Researcher: The target is a hemerythrin family protein from Ferrovibrio: MFTLTASMMTGIPQIDAEHRELVEIINTLAEAERHLRSEDAAAALERFRQELESHFQREEAHLESIRFPGLAAHGEHHVKTLDRLQMIRADSAAQTERPGGVATICFDELLRVVLKQDLEVVNWMADGNLRRK

The starting nanobody, numbered sequentially along its chain, is: QVQLQESGGGLVQPGGSLRLSCIASGRISSDAGIGWFRQVPGKERTFVSGILLRDDKTYYVNSVKGRFTISRDRAKNTVYLQMNSLKPEDTAVYYCAAIPRRSPDLYWGQGTQVTVSS

Predicted structure:
């Protein structure tokens, strides 16, 4: 079972709740994989992709509203993540015996997004609290 | 509706090369991908390589990196898989497929046989 630790929280309640929902989908995928339910696994993976894309859109809107200067770089990482998921989905649709579960890959991608966001946003907010002085 | 036709398969000795072609007809969204997959009898299809049509970004499984190159000719609506340094374990039926961004359904071609005989 995959979980988010306290060190992975952004401190933005809506974003943290959405991250937990994404982990729930990853755990549904992992359960389907453990029981060799290929159709359930494919459905869960597509659900993860859809919810992650929606999450990215909402997150980018929030970062824009606070004028986060790293928004463009953030968006680039989001596009790379979704592009990679498009190919992972295609790979998963073709096979059911892949070494290393797709759920693990999805969790690793989510962690990269979460950790990147936490560091960049936290650092910027700390600098913004100094008000350009 | 996209339709895909593969060609370029054949018999080759280990160490040899082949170039597969996937000709797409019909409409395909710019946010889709085209991928190559392969299937050995009695086993599932496995992903080999893919290309995103929006920006031509390419993807490979580790077992073919450095040996296979996917590319695209926009004018001919064709995606190629250049296969170099072929090994007996590359023997399979190779399929191309359209990979929609927002649908789980892939659109498959008919397949082309590649045989690498020792």
């Amino acid at each position: 079972m995959f979980t988010l630790t306290a060190s992975m929280m952004t401190g933005i309640p809506q974003i943290d709740a959405e991250h937990r929902e994404l982990v729930e989908i990853i755990n549904t995928l992992a359960e389907a994989e453990r029981h060799l339910r290929s159709e359930d696994a494919a459905a869960a993976l597509e659900r993860f992709r859809q919810e992650l894309e929606s999450h990215f859109q909402r997150e980018e809107a929030h970062l824009e509203s606070i004028r986060f200067p790293g928004l463009a770089a953030h968006g680039e990482h989001h596009v790379k993540t979704l592009d990679r998921l498009q190919m992972i989905r295609a790979d998963s649709a073709a096979q059911t015996e892949r070494p290393g579960g797709v759920a693990t890959i999805c969790f690793d991608e989510l962690l990269r997004v979460v950790l990147k966001q936490d560091l960049e946003v936290v650092n910027w907010m700390a600098d913004g609290n100094l008000r350009r002085k | 509706q996209v339709q895909l036709q593969e060609s370029g398969g054949g018999l080759v000795q280990p160490g040899g090369s082949l170039r597969l072609s996937c000709i797409a007809s019909g409409r395909i969204s710019s946010d889709a991908g085209i991928g190559w997959f392969r299937q050995v009898p009695g086993k599932e299809r496995t992903f080999v390589s893919g290309i995103l049509l929006r920006d031509d970004k390419t993807y490979y499984v580790n077992s073919v990196k450095g040996r296979f190159t996917i590319s695209r000719d926009r004018a001919k609506n064709t995606v190629y898989l250049q296969m170099n340094s072929l090994k007996p374990e590359d023997t399979a039926v190779y399929y191309c497929a359209a990979i929609p961004r927002r649908s789980p359904d892939l659109y498959w071609g008919q397949g082309t046989q590649v045989t690498v005989s020792s």

Modeller: All structures and binding changes here are computed predictions, not measurements.

Researcher: What happens with Pro100 to Met and Arg102 to Asn in the nanobody's CDR3?

Modeller: The pair is predicted to be very damaging. Pro100 made a backbone hydrogen bond to target Arg89, and Arg102 a salt bridge to target Glu53. The variant has no reliable placement, perhaps from losing loop rigidity, positive charge or both.

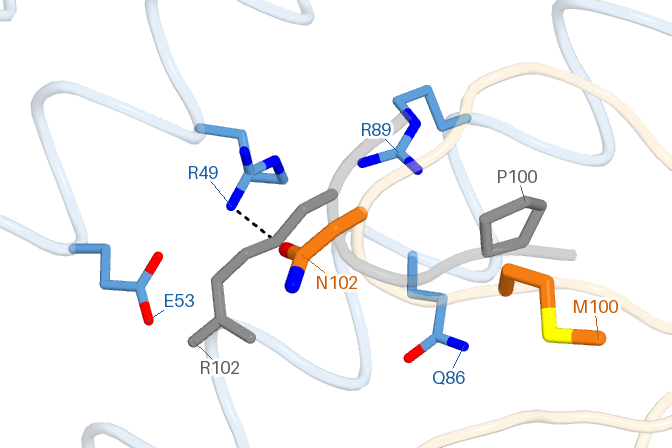
Pro100 to Met and Arg102 to Asn near target Glu53 and Arg89, with old side chains gray, new ones orange and target residues blue. Each close-up shows one of several predicted models, with close polar atoms joined by dashes; the text follows the consensus of the predictions, so the two can differ.

Researcher: And Arg102 to Ala with Pro104 to Trp?

Modeller: That is expected to hurt, and the binding position is again uncertain. Alanine cannot pair with target Glu53, while tryptophan adds bulk where proline only grazed Arg89. Either could be responsible.

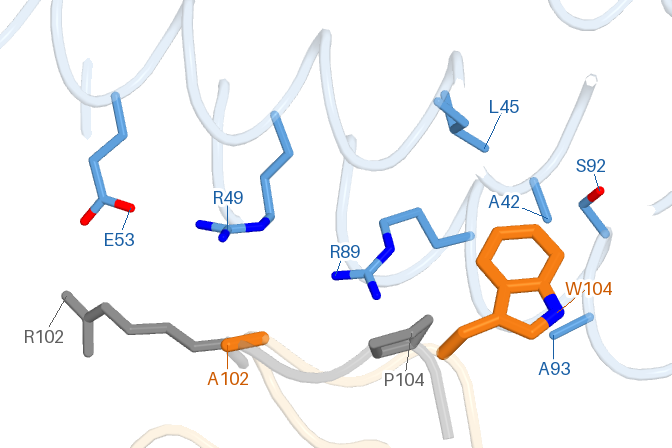
Arg102 to Ala and Pro104 to Trp near target Glu53 and Arg89.

Researcher: What about Pro104 to Leu alone?

Modeller: It is predicted to be tolerated, with no clear gain. Leucine rests against target Glu46 and Arg89, extending proline's faint contact, but the starting design remains the reference.

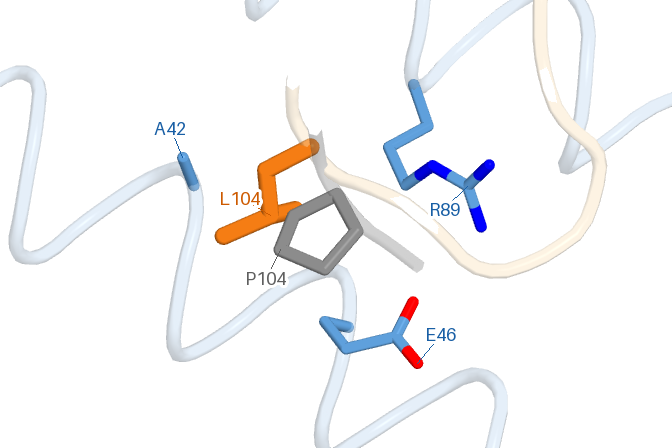
Pro104 to Leu near target Glu46 and Arg89.

Researcher: How does Ser103 to Tyr fare, also in CDR3?

Modeller: The replacement is predicted to be harmless. Both residues hydrogen-bond to target Arg89 through the backbone, which may explain why the side chain makes little difference.

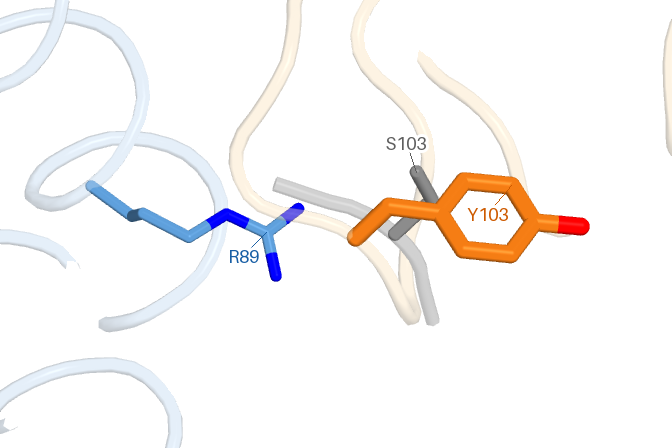
Ser103 to Tyr beside target Arg89.

Researcher: Arg102 to Lys together with Leu106 to Tyr?

Modeller: These are expected to reduce affinity sharply, leaving no dependable pose. Lysine keeps the charge but may not reproduce arginine's reach to target Glu53. Tyrosine could also be too large where CDR3's Leu106 lay against target Ala90 and Ala93.

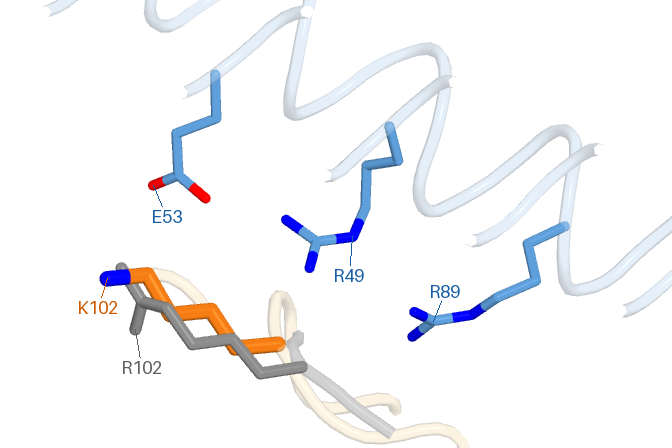
Arg102 to Lys near target Arg49, Glu53 and Arg89.

Researcher: What does Tyr59 to Phe do in CDR2?

Modeller: It is expected to help, and becomes the reference. Tyrosine contacted target Met87, whereas phenylalanine also reaches Asp83 and Arg84. Without the hydroxyl, the ring may settle more easily against this helix. Nanobody Lys57 also gains a salt bridge to Asp83.

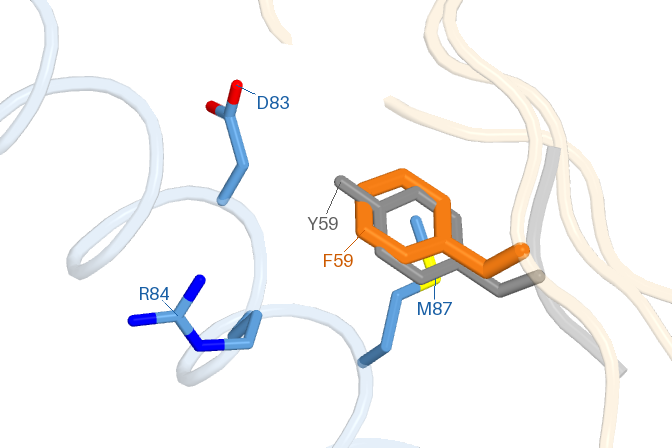
Tyr59 to Phe near target Asp83, Arg84 and Met87.

Researcher: From there, Phe59 to Asn with Arg102 to Lys?

Modeller: The combination is predicted to be highly harmful, and cannot be placed with confidence. It removes the ring covering target Met87 and alters the Glu53 partner. Every variant replacing Arg102 has fared poorly, though always with a second replacement.

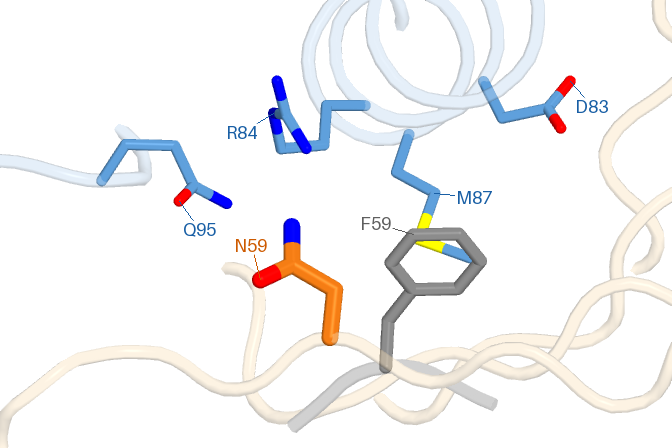
Phe59 to Asn near target Asp83, Arg84 and Met87.

Researcher: And Asp55 to Gln in CDR2?

Modeller: No real change in affinity is expected, so the reference stands. Aspartate sat near the similarly charged target Asp83, and glutamine hydrogen-bonds to it instead. The contacts don't explain why that brings no gain.

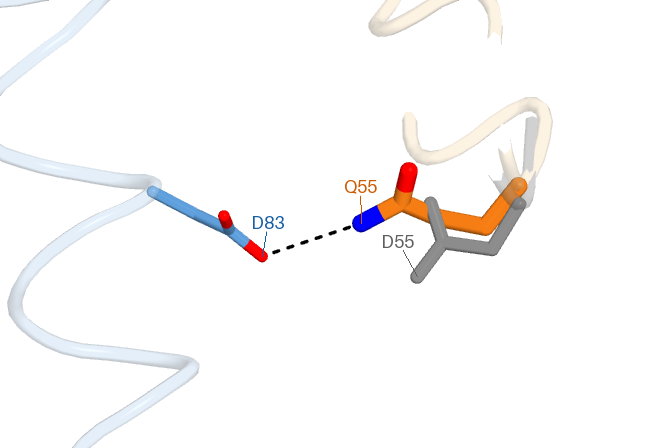
Asp55 to Gln beside target Asp83.

Researcher: What about Ala32 to Gln in CDR1, with Leu106 to Ile?

Modeller: Together they are expected to reduce affinity. Residue 32 only brushes target Gln86 either way, while Ile106 keeps Ala90 but loses Ala93. Branching nearer the backbone may suit that patch less well, although Gln32 could contribute too.

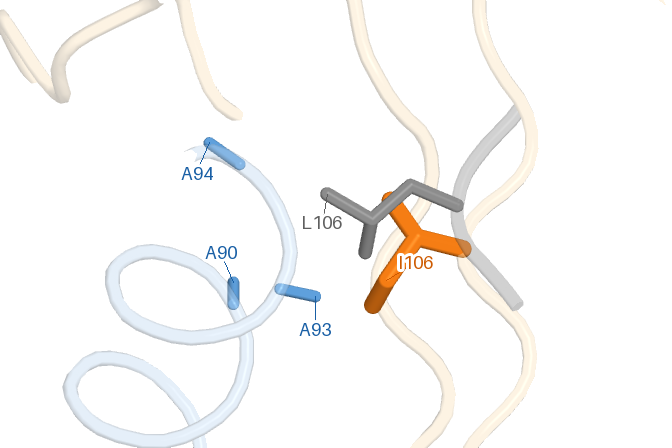
Leu106 to Ile near target Ala90, Ala93 and Ala94.

Researcher: Asp31 to Gly, in CDR1?

Modeller: This is predicted to be advantageous, and is carried forward. The backbone hydrogen bond to target Gln86 disappears, and glycine makes no lasting contact. However, the nanobody shifts: its Ala32 meets target Asp83 and Gln86, its Leu52 reaches Arg84, and its Asp55 no longer sits close to Asp83. The benefit probably lies in this repositioning.

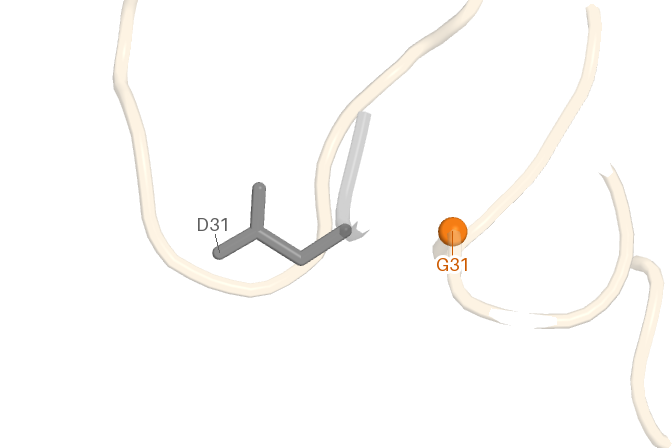
Asp31 to Gly, with no target residue close enough to be drawn.

Researcher: How does Pro104 to Leu do on this reference?

Modeller: It is again predicted to be harmless, and is not retained. Where proline skimmed target Arg89, leucine adds packing and a backbone hydrogen bond, with no clear net benefit.

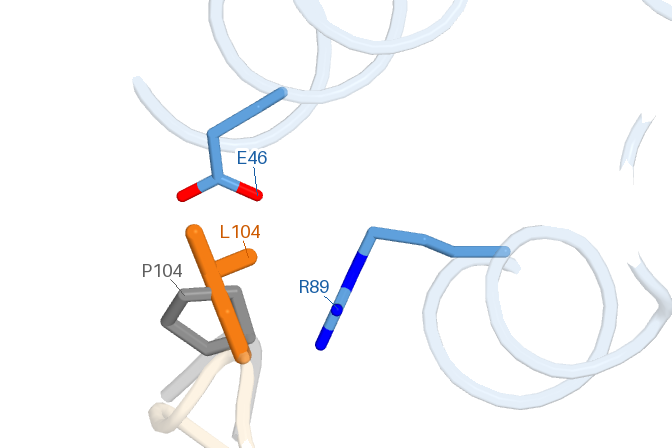
Pro104 to Leu near target Glu46 and Arg89.

Researcher: Gly50 to Leu and Asp55 to Met, both in CDR2?

Modeller: They are expected to hurt badly, and no trustworthy pose emerges. Gly50 lay at the edge of target Met87, and Asp55 against Lys80. Leucine may not fit in glycine's space, but methionine's part cannot be separated.

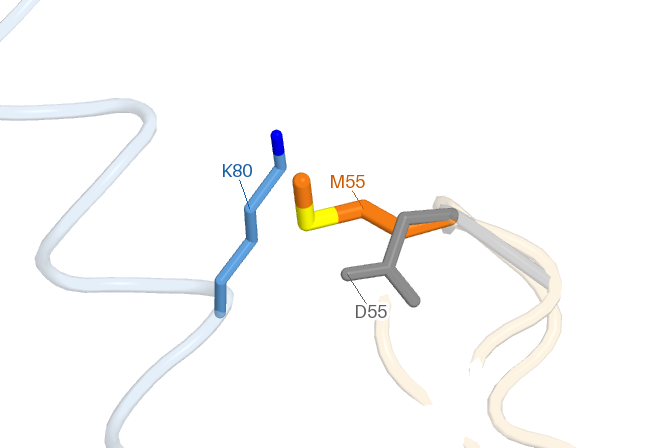
Asp55 to Met near target Lys80, with the variant laid onto the earlier design's pose.

Researcher: What about Gly31 to Asn with Pro104 to Leu?

Modeller: This pair is expected to enhance affinity, and becomes the reference. Leu104 extends proline's light contact to lie against target Glu46 and Arg89, while nanobody Arg101 gains packing on Asp83 and Ser103 a backbone bond to Arg89. Leu104 alone was neutral, which points to Asn31 or the combination. Like glycine, Asn31 has no steady target contact, so its role is presumably indirect.

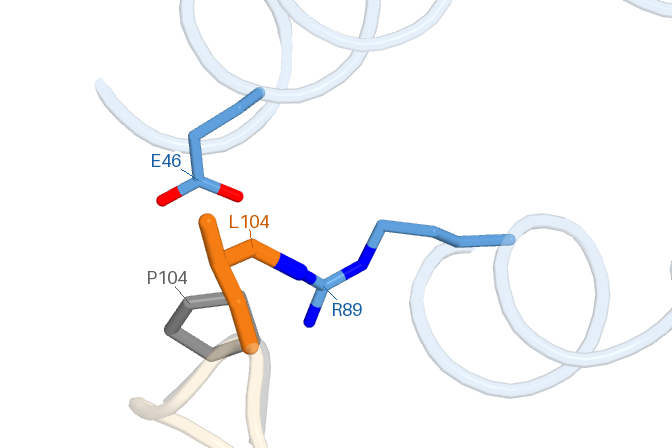
Pro104 to Leu beside target Glu46 and Arg89.

Researcher: Asp55 to Gln with Phe59 to Tyr?

Modeller: Both together are predicted to be tolerated, leaving the reference unchanged. Gln55 keeps the contact with target Lys80 and adds hydrogen bonds to its backbone and to Arg84. Tyr59 keeps Met87 and adds Ile88. Losses elsewhere, including Ser103's bond to target Arg89, may offset these gains.

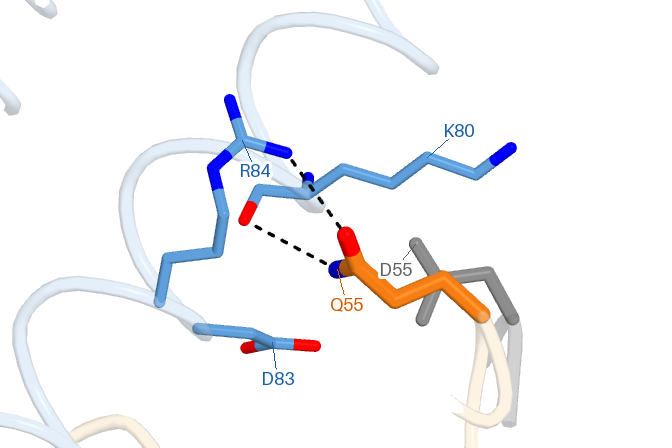
Asp55 to Gln near target Lys80, Asp83 and Arg84.

Researcher: And Leu52 to Ile with Asp55 to Leu, in CDR2?

Modeller: A large loss of affinity is expected, with no convincing placement. Leu52 spanned target Asp83, Arg84 and Met87, which isoleucine's shape may not allow. Leucine also puts a nonpolar group where Asp55 met Lys80. Either could matter.

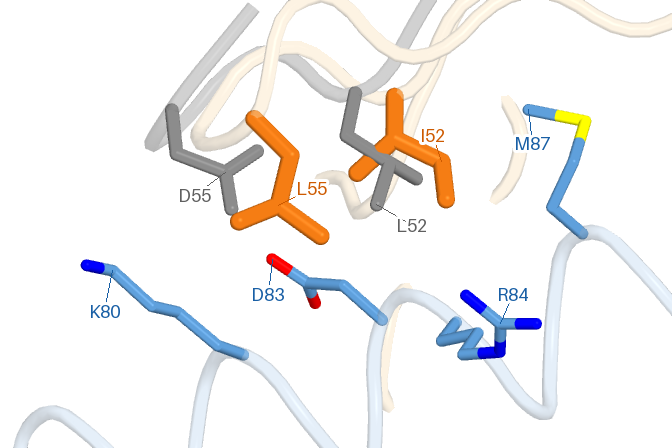
Leu52 to Ile and Asp55 to Leu near target Lys80, Asp83, Arg84 and Met87.

Researcher: What does Ala32 to Ser do?

Modeller: It is predicted to be severely damaging. Alanine sat against target Asp83, but serine only grazes Gln86. The nanobody moves, losing its Arg54 salt bridge to target Glu76 and its Leu52 contact with Arg84. A small nonpolar side chain here seems to support the reference pose.

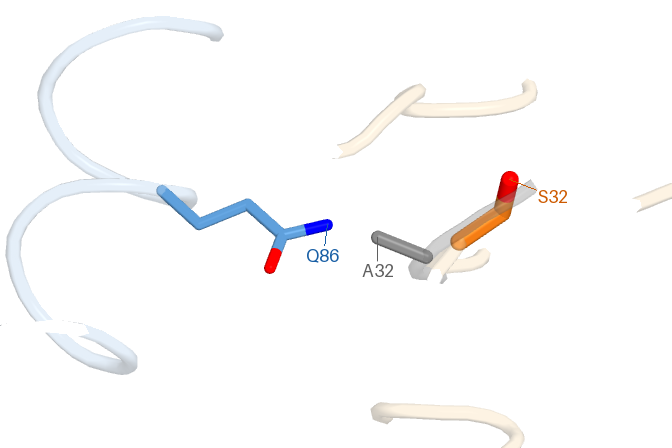
Ala32 to Ser near target Gln86, with the old binder laid onto the new pose.

Researcher: Gly50 to His with Ile51 to Leu, in CDR2?

Modeller: That variant is predicted to be very harmful, and its position is unresolved. Both original residues only lightly contacted target Met87. Crowding at position 50 would fit both variants that enlarge it, though neither isolates it.

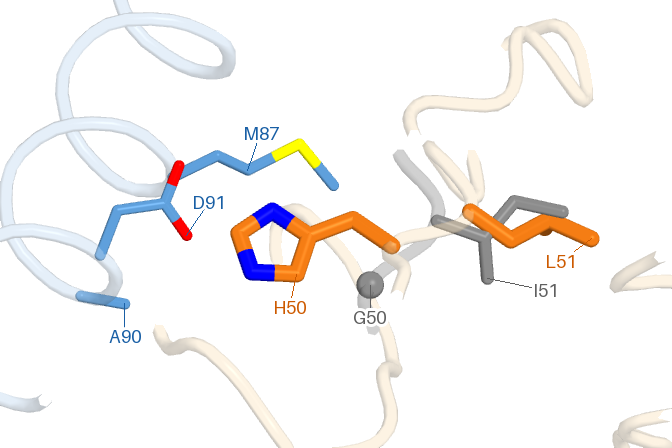
Gly50 to His and Ile51 to Leu near target Met87, Ala90 and Asp91.

Researcher: And Leu52 to Glu?

Modeller: It is expected to hurt. Glutamate keeps target Arg84 and Met87 and forms a salt bridge with Arg84, but loses Asp83. Nanobody Phe47 also loses its contact with Met87. The charge pair apparently cannot replace leucine's nonpolar fit.

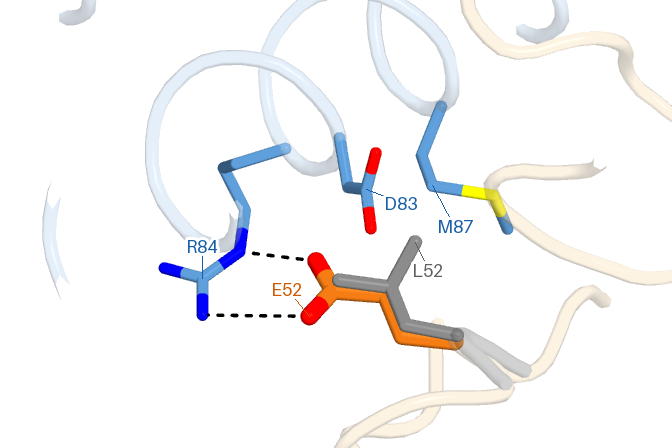
Leu52 to Glu near target Asp83, Arg84 and Met87.

Researcher: Which design is best overall?

Modeller: The one carrying Asp31 to Asn, Tyr59 to Phe and Pro104 to Leu. It is predicted to bind far better than the start, with a confidently modelled interface.

Its sequence is: QVQLQESGGGLVQPGGSLRLSCIASGRISSNAGIGWFRQVPGKERTFVSGILLRDDKTFYVNSVKGRFTISRDRAKNTVYLQMNSLKPEDTAVYYCAAIPRRSLDLYWGQGTQVTVSS

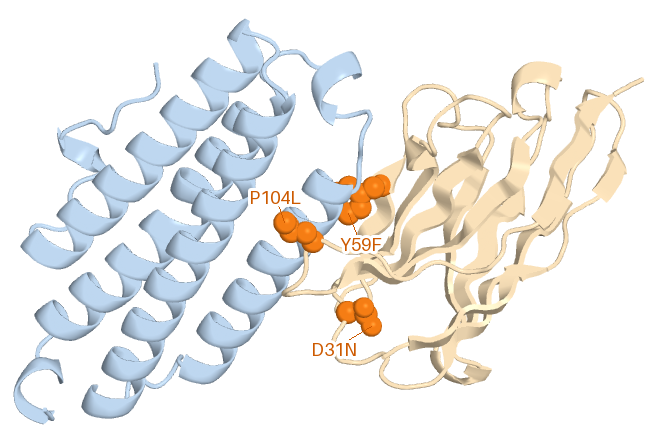
The final complex, with the target pale blue, the binder pale orange and side chains differing from the start as orange spheres.

Researcher: What does this target want from a binder?

Modeller: The predictions favor nonpolar cover for target Met87, supplied by nanobody Phe47, Leu52, Phe59 and Ile99. Around it, nanobody arginines 54, 101 and 102 pair with target Glu76, Asp83 and Glu53 respectively, while the CDR3 backbone hydrogen-bonds to Gln86 and Arg89.

In the nanobody, they favor a small nonpolar residue at 32 and an uncharged one at 31, with Asn31 accompanied by Leu104. There is room for glutamine at 55 and, in the starting design, tyrosine at 103. They argue against serine at 32 and glutamate at 52. With less certainty, because those replacements came in pairs, they also favor keeping Arg102 and Leu106, and avoiding bulk at 50 or nonpolar side chains at 55.